# Mutations in a minibinder against a Pseudonocardiaceae Gp5/type VI secretion system Vgr OB-fold domain-containing protein

Target sequence: MIEQSTKFTGLYRGVVVSAIDPLDRGRLLVKVSDVLGDLPAIWAEPATPLATPGGGGIYVRPLPMAGVWIGFEEGDPERAVWLGFWRGGKHEVPAEVNAALPGVPVMVLATSAQNAIVLNDSPGGGLTLRHGTALISITDAGILLSNGKGATITLAGNTVSVNGPALQVT

Starting binder: GESERERAAREFAERIERLYERFVKKMEERPDAKDSDDDDDDDDDDDDYKKYRAARLAALYDLMKEQVAAYAAYKEAEERAQ

The predicted pose of the binder on its target:
Amino acid sequence: MIEQSTKFTGLYRGVVVSAIDPLDRGRLLVKVSDVLGDLPAIWAEPATPLATPGGGGIYVRPLPMAGVWIGFEEGDPERAVWLGFWRGGKHEVPAEVNAALPGVPVMVLATSAQNAIVLNDSPGGGLTLRHGTALISITDAGILLSNGKGATITLAGNTVSVNGPALQVT
Amino acid sequence: GESERERAAREFAERIERLYERFVKKMEERPDAKDSDDDDDDDDDDDDYKKYRAARLAALYDLMKEQVAAYAAYKEAEERAQ
Repeated sequence: MIEQSTKFTGLYRGVVVSAIDPLDRGRLLVKVSDVLGDLPAIWAEPATPLATPGGGGIYVRPLPMAGVWIGFEEGDPERAVWLGFWRGGKHEVPAEVNAALPGVPVMVLATSAQNAIVLNDSPGGGLTLRHGTALISITDAGILLSNGKGATITLAGNTVSVNGPALQVT
Repeated sequence: GESERERAAREFAERIERLYERFVKKMEERPDAKDSDDDDDDDDDDDDYKKYRAARLAALYDLMKEQVAAYAAYKEAEERAQ
């Protein structure tokens, strides 16, 4: 069946080919699903929750193969915009979500398994900044700075501990 | 027409798309590229699921590195033309 050219209204699933935008404006090179036939990859303009003069706002670069939601300004196939992302399955869900108590609020901002900011309402949870095994956490138990290799600073109760009992200040 | 800068940007986009297409073809030819997207991901398959996730992520980083290298070559060629 040969599809006729038409206005492209509504949302379309796309897949990221590359986030390397030569114009450095947050565009993504995307393939739009088989519903649009074998159309070549197109540049999609960003639509983030905030962009403001002076560099403020949200700027993201996903890996290739990331699922994206694509719209077309006024239905024009030459004016693609990416509006958000979709996940293809459980393997794309952050481990922090899978570890959290089902049904409680969790937010993860991450570029990879190594780098994350996590907000977790599960009991024992809290706020975490993580790189690999190194982290900074804020929970009901206190504040912890850990380099993941044995060095720590812990604020618990009225005590600051450096490497556990090695140095404690009240 | 199309300016020299516009042509270069289009050709760059075509190159990184070709790298992506080769990656997709290679993923389809891997021995473990079977229909592994079913709902059979219960708890007793945790090690296989971790291996699948790690292999997929490694391949994606390899593609990203290839595209970064293509971009670096494009920028280097652009600087020589000035």

All structures and binding outcomes here were predicted from models of the binder with its target, and none was measured.

## Glutamine 67 to tyrosine, valine 68 to isoleucine

With Tyr67 and Ile68, the binder's predicted hold on the target was far looser than the starting design's. Gln67, in the second helix, had hydrogen-bonded to target Ser18 and the Val17 backbone, while Val68 only grazed target Ile20. The mutant could not be placed reliably, but a bulky ring plausibly fitted poorly where the amide had been.

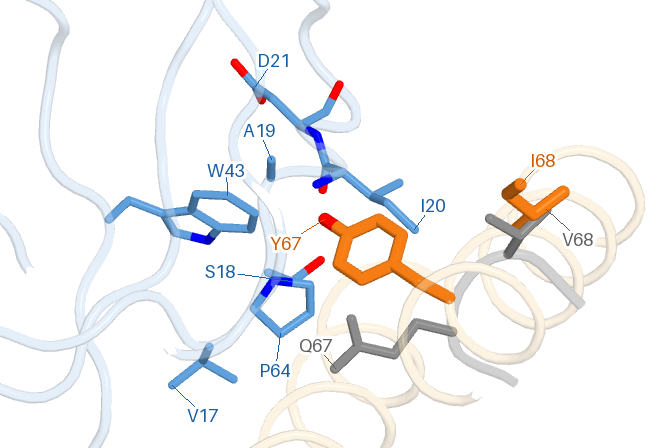
Glutamine 67 to tyrosine and valine 68 to isoleucine, overlaid on the earlier pose near target Val17, Ser18 and Ile20, with old side chains gray, new ones orange and target residues blue. Throughout, dashed lines are the polar contacts of just the one model drawn; the text follows the consensus of the predictions, so the two can differ.

## Alanine 13 to leucine, glutamate 17 to tyrosine, arginine 56 to histidine

These mutations probably did not alter predicted affinity. In the first helix, Leu13 rested on target Trp43 as alanine had. Glu17 had formed a salt bridge with target Lys31 and a hydrogen bond to the Ala41 backbone. Tyr17 instead hydrogen-bonded to Lys31 and lay against target Val17 and Ala41, apparently an even trade. Position 56 lost a marginal contact.

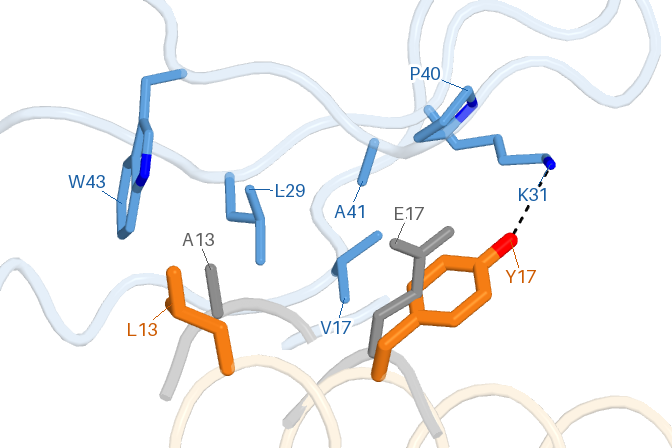
Glutamate 17 to tyrosine and alanine 13 to leucine, with target Lys31, Ala41 and Trp43.

## Isoleucine 16 to leucine, tyrosine 20 to phenylalanine

This first-helix pair appeared favorable to predicted binding, and the design became the current lead. Leu16 kept the contact with target Leu29 and added Ser18. Phe20 kept target Val17 and Met65 and added Val15 and Pro64. A ring without a hydroxyl may have settled better on this nonpolar patch, although the two mutations were not separated.

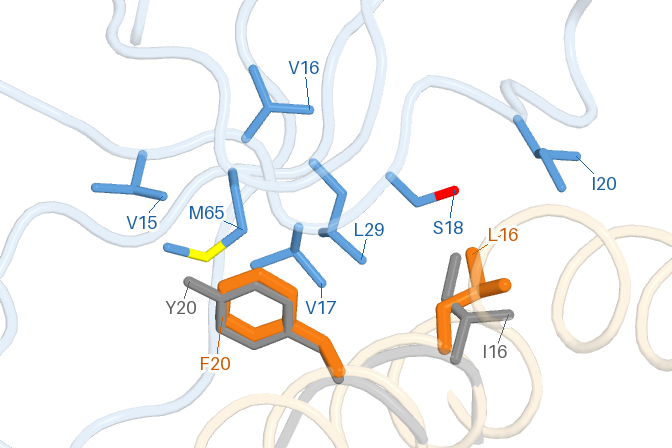
Tyrosine 20 to phenylalanine and isoleucine 16 to leucine, with target Val15, Val17, Ser18, Leu29 and Met65.

## Glutamate 21 to aspartate, aspartate 40 to arginine

The prediction for Asp21 with Arg40 was no appreciable change in binding. The shorter acid still formed the salt bridge with target Lys31, and binder loop position 40 made no lasting contact with either charge.

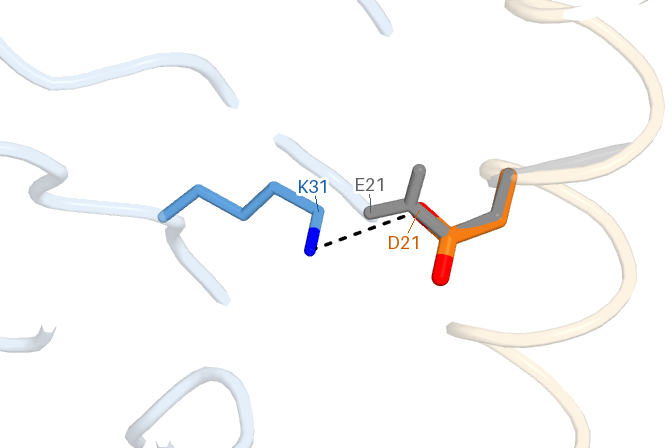
Glutamate 21 to aspartate, with target Lys31.

## Alanine 13 to serine, arginine 53 to histidine

Carrying Ser13 and His53, the binder was predicted to bind like the current lead. Ser13 stayed against target Trp43 and hydrogen-bonded to it, but lost alanine's contact with Leu29. His53 remained against target His91 without arginine's backbone hydrogen bond. These small gains and losses may have canceled.

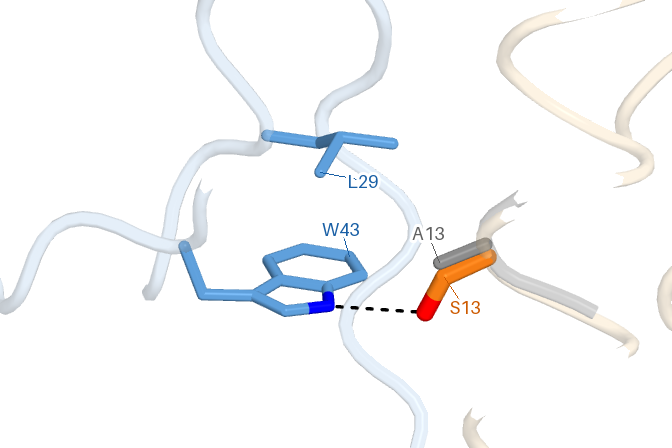
Alanine 13 to serine, with target Leu29 and Trp43.

## Glutamate 21 to glutamine, phenylalanine 23 to tyrosine

Gln21 and Tyr23 amounted to a neutral change in the model. Tyr23 lay on target Met65 as phenylalanine had. Uncharged Gln21 gave up the salt bridge with target Lys31, which suggested that this bridge was dispensable while binder Glu17 supplied another.

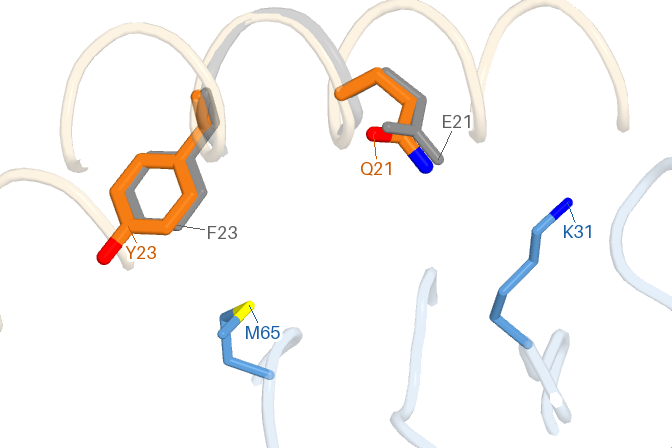
Phenylalanine 23 to tyrosine and glutamate 21 to glutamine, with target Lys31 and Met65.

## Phenylalanine 23 to alanine, lysine 50 to aspartate, arginine 53 to histidine

Judged against the current lead, this design's predicted hold was firmer, and all three mutations were carried forward. Ala23 lost contact with target Met65, position 50 made no persistent contact before or after, and His53 again lay on target His91 without the backbone hydrogen bond. Binder Tyr49 gained contacts with target Lys90 and His91, including a hydrogen bond.

Removing two positive charges near Lys90 might have helped. However, His53 had brought no gain alongside Ser13, and no single mutation could be credited.

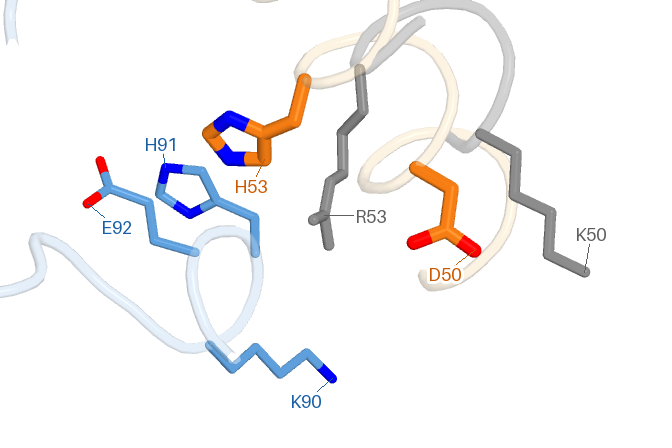
Arginine 53 to histidine and lysine 50 to aspartate, with target Lys90, His91 and Glu92.

## Glutamate 21 to aspartate, arginine 56 to lysine, glutamate 66 to glutamine

According to the model, these conservative mutations probably left affinity unchanged. Asp21 again paired with target Lys31, while neither Lys56 nor Gln66 engaged the target steadily. Binder Tyr49 lost its contact with target Lys90 at no evident cost.

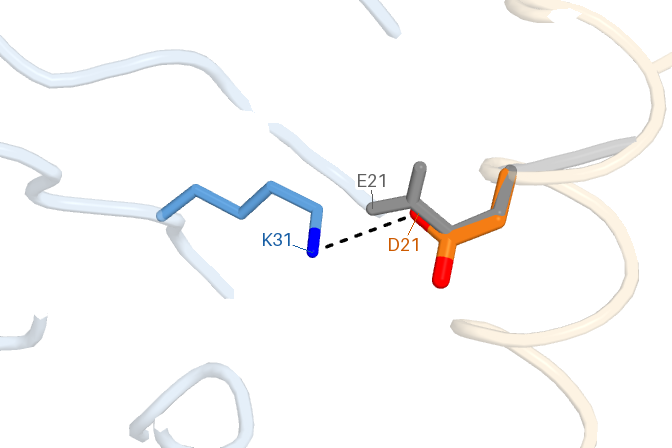
Glutamate 21 to aspartate, with target Lys31.

## Glutamate 21 to aspartate, tyrosine 49 to glutamate, tyrosine 71 to phenylalanine

Placed in the current lead, this set seemed inconsequential for predicted binding. Asp21 retained its salt bridge, and Glu49 lost all of tyrosine's contacts with target Lys90 and His91. Phe71 kept target Ile20 and added Pro22, so this nonpolar loop apparently had no need for the hydroxyl.

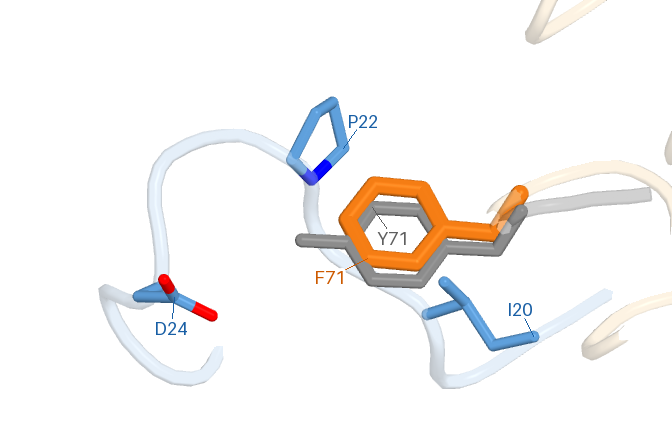
Tyrosine 71 to phenylalanine, with target Ile20, Pro22 and Asp24.

## Phenylalanine 12 to glutamine, leucine 16 to glycine, arginine 56 to leucine

The prediction for this combination was sharply reduced binding. Gln12 kept target Pro22 but lost Ile20, and Gly16 lost target Ser18 and Leu29. Binder Gln67 and Tyr74 also lost interactions with target Ser18 and Pro22, respectively. Position 56 had tolerated other residues, so the likelier causes were the missing nonpolar bulk and glycine's tendency to destabilize helices.

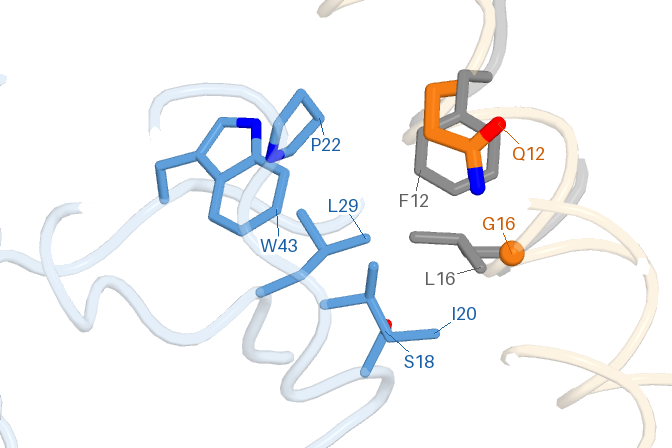
Leucine 16 to glycine and phenylalanine 12 to glutamine, with target Ser18, Ile20, Pro22 and Leu29.

## Leucine 16 to glutamine, leucine 60 to arginine, valine 68 to alanine

With Gln16, Arg60 and Ala68, the binder was expected to bind about as well as the current lead. Gln16 lost target Leu29 but hydrogen-bonded to Ser18, while binder Gln67 lost its own bond to that serine. Arg60 stayed on target Met65 and added a salt bridge with Glu92, and Ala68 still only brushed target Ile20. The new polar interactions may have offset the losses.

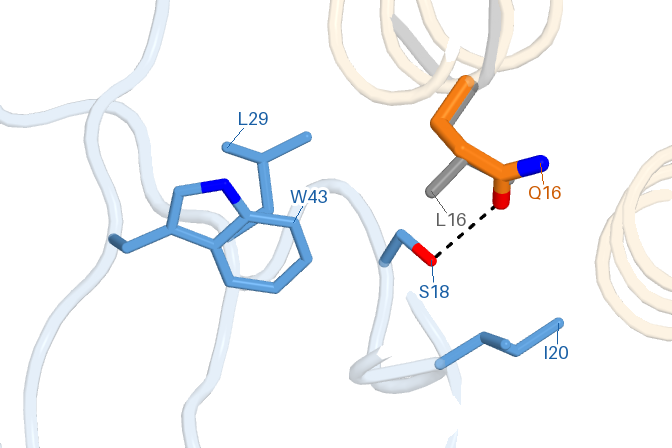
Leucine 16 to glutamine, with target Ser18 and Leu29.

## Phenylalanine 20 to valine, valine 24 to methionine, glutamine 67 to isoleucine

These mutations were a large downgrade to predicted binding, and the model found no dependable placement. Phe20 had spanned target Val15, Val17, Lys31, Pro64 and Met65, whereas Val24 had scarcely reached Met65. Valine was probably too small to replace the ring, and isoleucine's side chain could not make the hydrogen bonds of Gln67. Either loss might have been responsible.

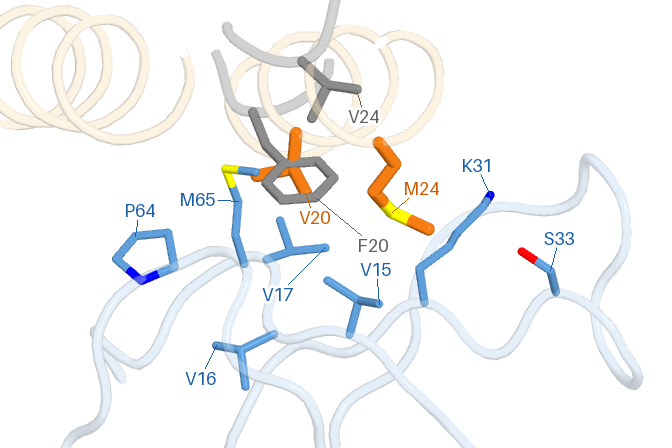
Phenylalanine 20 to valine and valine 24 to methionine, with target Val15, Val17, Pro64 and Met65.

## Glutamate 21 to aspartate, tyrosine 49 to glutamate

The predicted hold with Asp21 and Glu49 was neither firmer nor looser than the current lead's. Asp21 kept its bridge to target Lys31, and Glu49 again lost target Lys90 and His91, this time without Phe71 to compensate. The Tyr49 contacts therefore seemed to contribute little and were a doubtful explanation for the earlier gain.

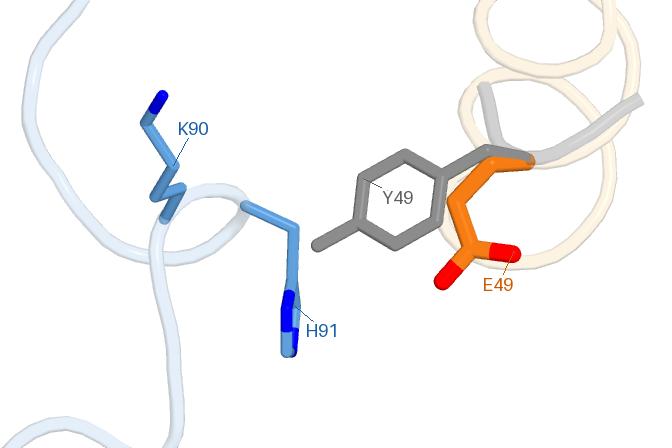
Tyrosine 49 to glutamate, with target Lys90 and His91.

## Phenylalanine 20 to glutamate, glutamate 21 to tyrosine

In the model, this pair probably lowered affinity. Glu20 kept target Val17 but lost Val15, Pro64 and Met65. It formed a salt bridge with target Lys31, while the bridges from binder positions 17 and 21 disappeared. Because Gln21 had been tolerated, replacing the ring with a charge on a nonpolar patch was the likelier cause.

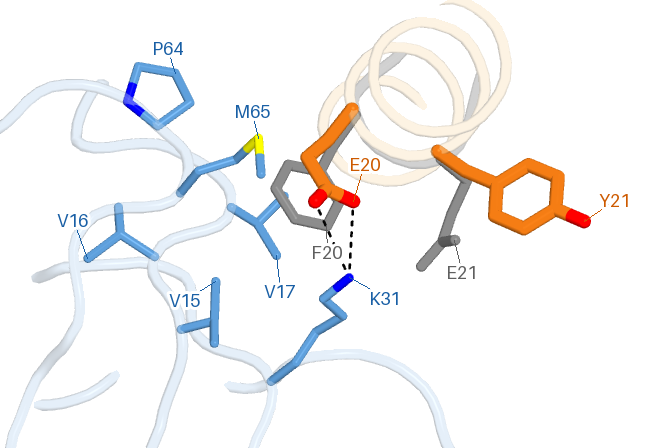
Phenylalanine 20 to glutamate and glutamate 21 to tyrosine, with target Val15, Val17, Lys31, Pro64 and Met65.

## Glutamate 21 to arginine, tyrosine 49 to phenylalanine, leucine 63 to tyrosine

This trio appeared unfavorable to predicted binding. Arg21 replaced a salt bridge with a positive charge beside target Lys31. Phe49 still touched target His91 but lost its hydrogen bonds and the Lys90 contact. Tyr63 stayed on target Pro64 and hydrogen-bonded to the Val17 backbone, while binder residues 16, 17 and 20 each lost a contact. Since Tyr49 had seemed dispensable, charge repulsion or crowding by Tyr63 was the more plausible cause.

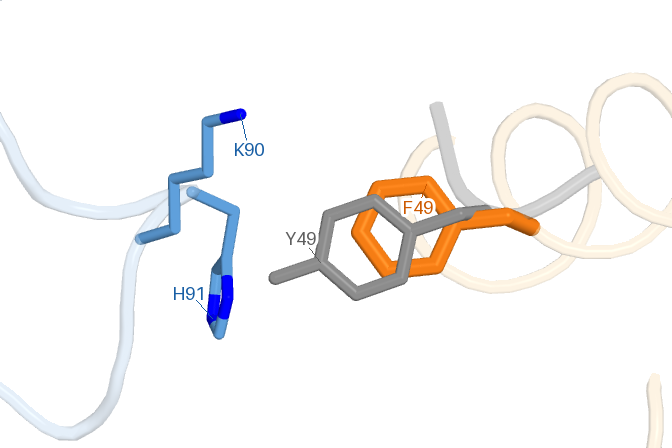
Tyrosine 49 to phenylalanine, with target Lys90 and His91.

## Phenylalanine 20 to tryptophan, tyrosine 71 to arginine, tyrosine 74 to phenylalanine

The prediction for these mutations was essentially unchanged binding. Trp20 kept target Val17, Lys31 and Met65, lost Val15 and Pro64, and hydrogen-bonded to the Val16 backbone, so a larger ring evidently fitted. Arg71 stayed on target Ile20 and formed a salt bridge with Asp24, perhaps balancing the contact with target Pro22 that Phe74 lost.

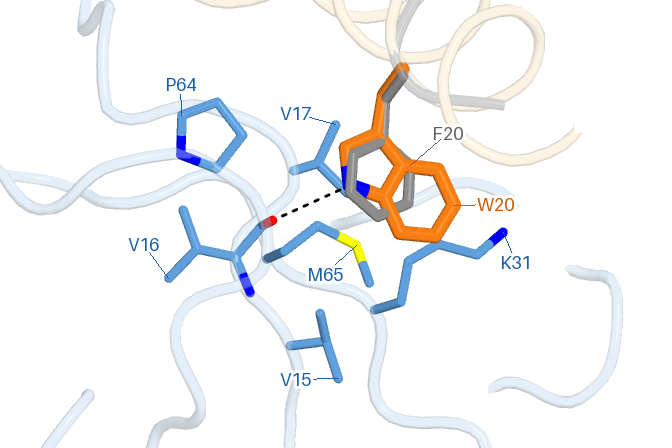
Phenylalanine 20 to tryptophan, with target Val16, Val17, Lys31 and Met65.

## The final design and what the target favored

The best predicted design combined isoleucine 16 to leucine, tyrosine 20 to phenylalanine, phenylalanine 23 to alanine, lysine 50 to aspartate and arginine 53 to histidine. It outranked the starting design, and its interface was modeled with confidence.

Final binder: GESERERAAREFAERLERLFERAVKKMEERPDAKDSDDDDDDDDDDDDYDKYHAARLAALYDLMKEQVAAYAAYKEAEERAQ

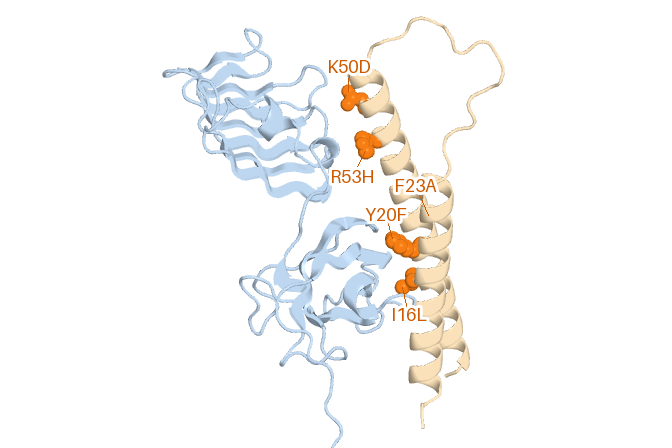
The final complex, with the target pale blue, the binder pale orange and side chains that differ from the start as orange spheres.

The predictions favored an aromatic ring at binder position 20, over target Val17 and Met65, with phenylalanine or tryptophan serving. They also favored keeping Phe12 against target Ile20 and Pro22, and a medium-sized side chain such as leucine or glutamine at position 16, beside target Ser18. Binder Gln67 appeared worth preserving for its hydrogen bond to the target's Val17 backbone, as both designs that replaced it fared far worse. Binder Leu60, Tyr61, Leu63 and Met64 covered the target's Leu63 to Met65 loop, and acidic or neutral polar residues at binder positions 17 and 21 suited target Lys31.

Binder positions 13, 49, 56 and 71 were permissive. The predictions argued against glycine at 16, a small or charged residue at 20, a bulky hydrophobic residue at 67 and a positive charge at 21, although each was tested only alongside other mutations.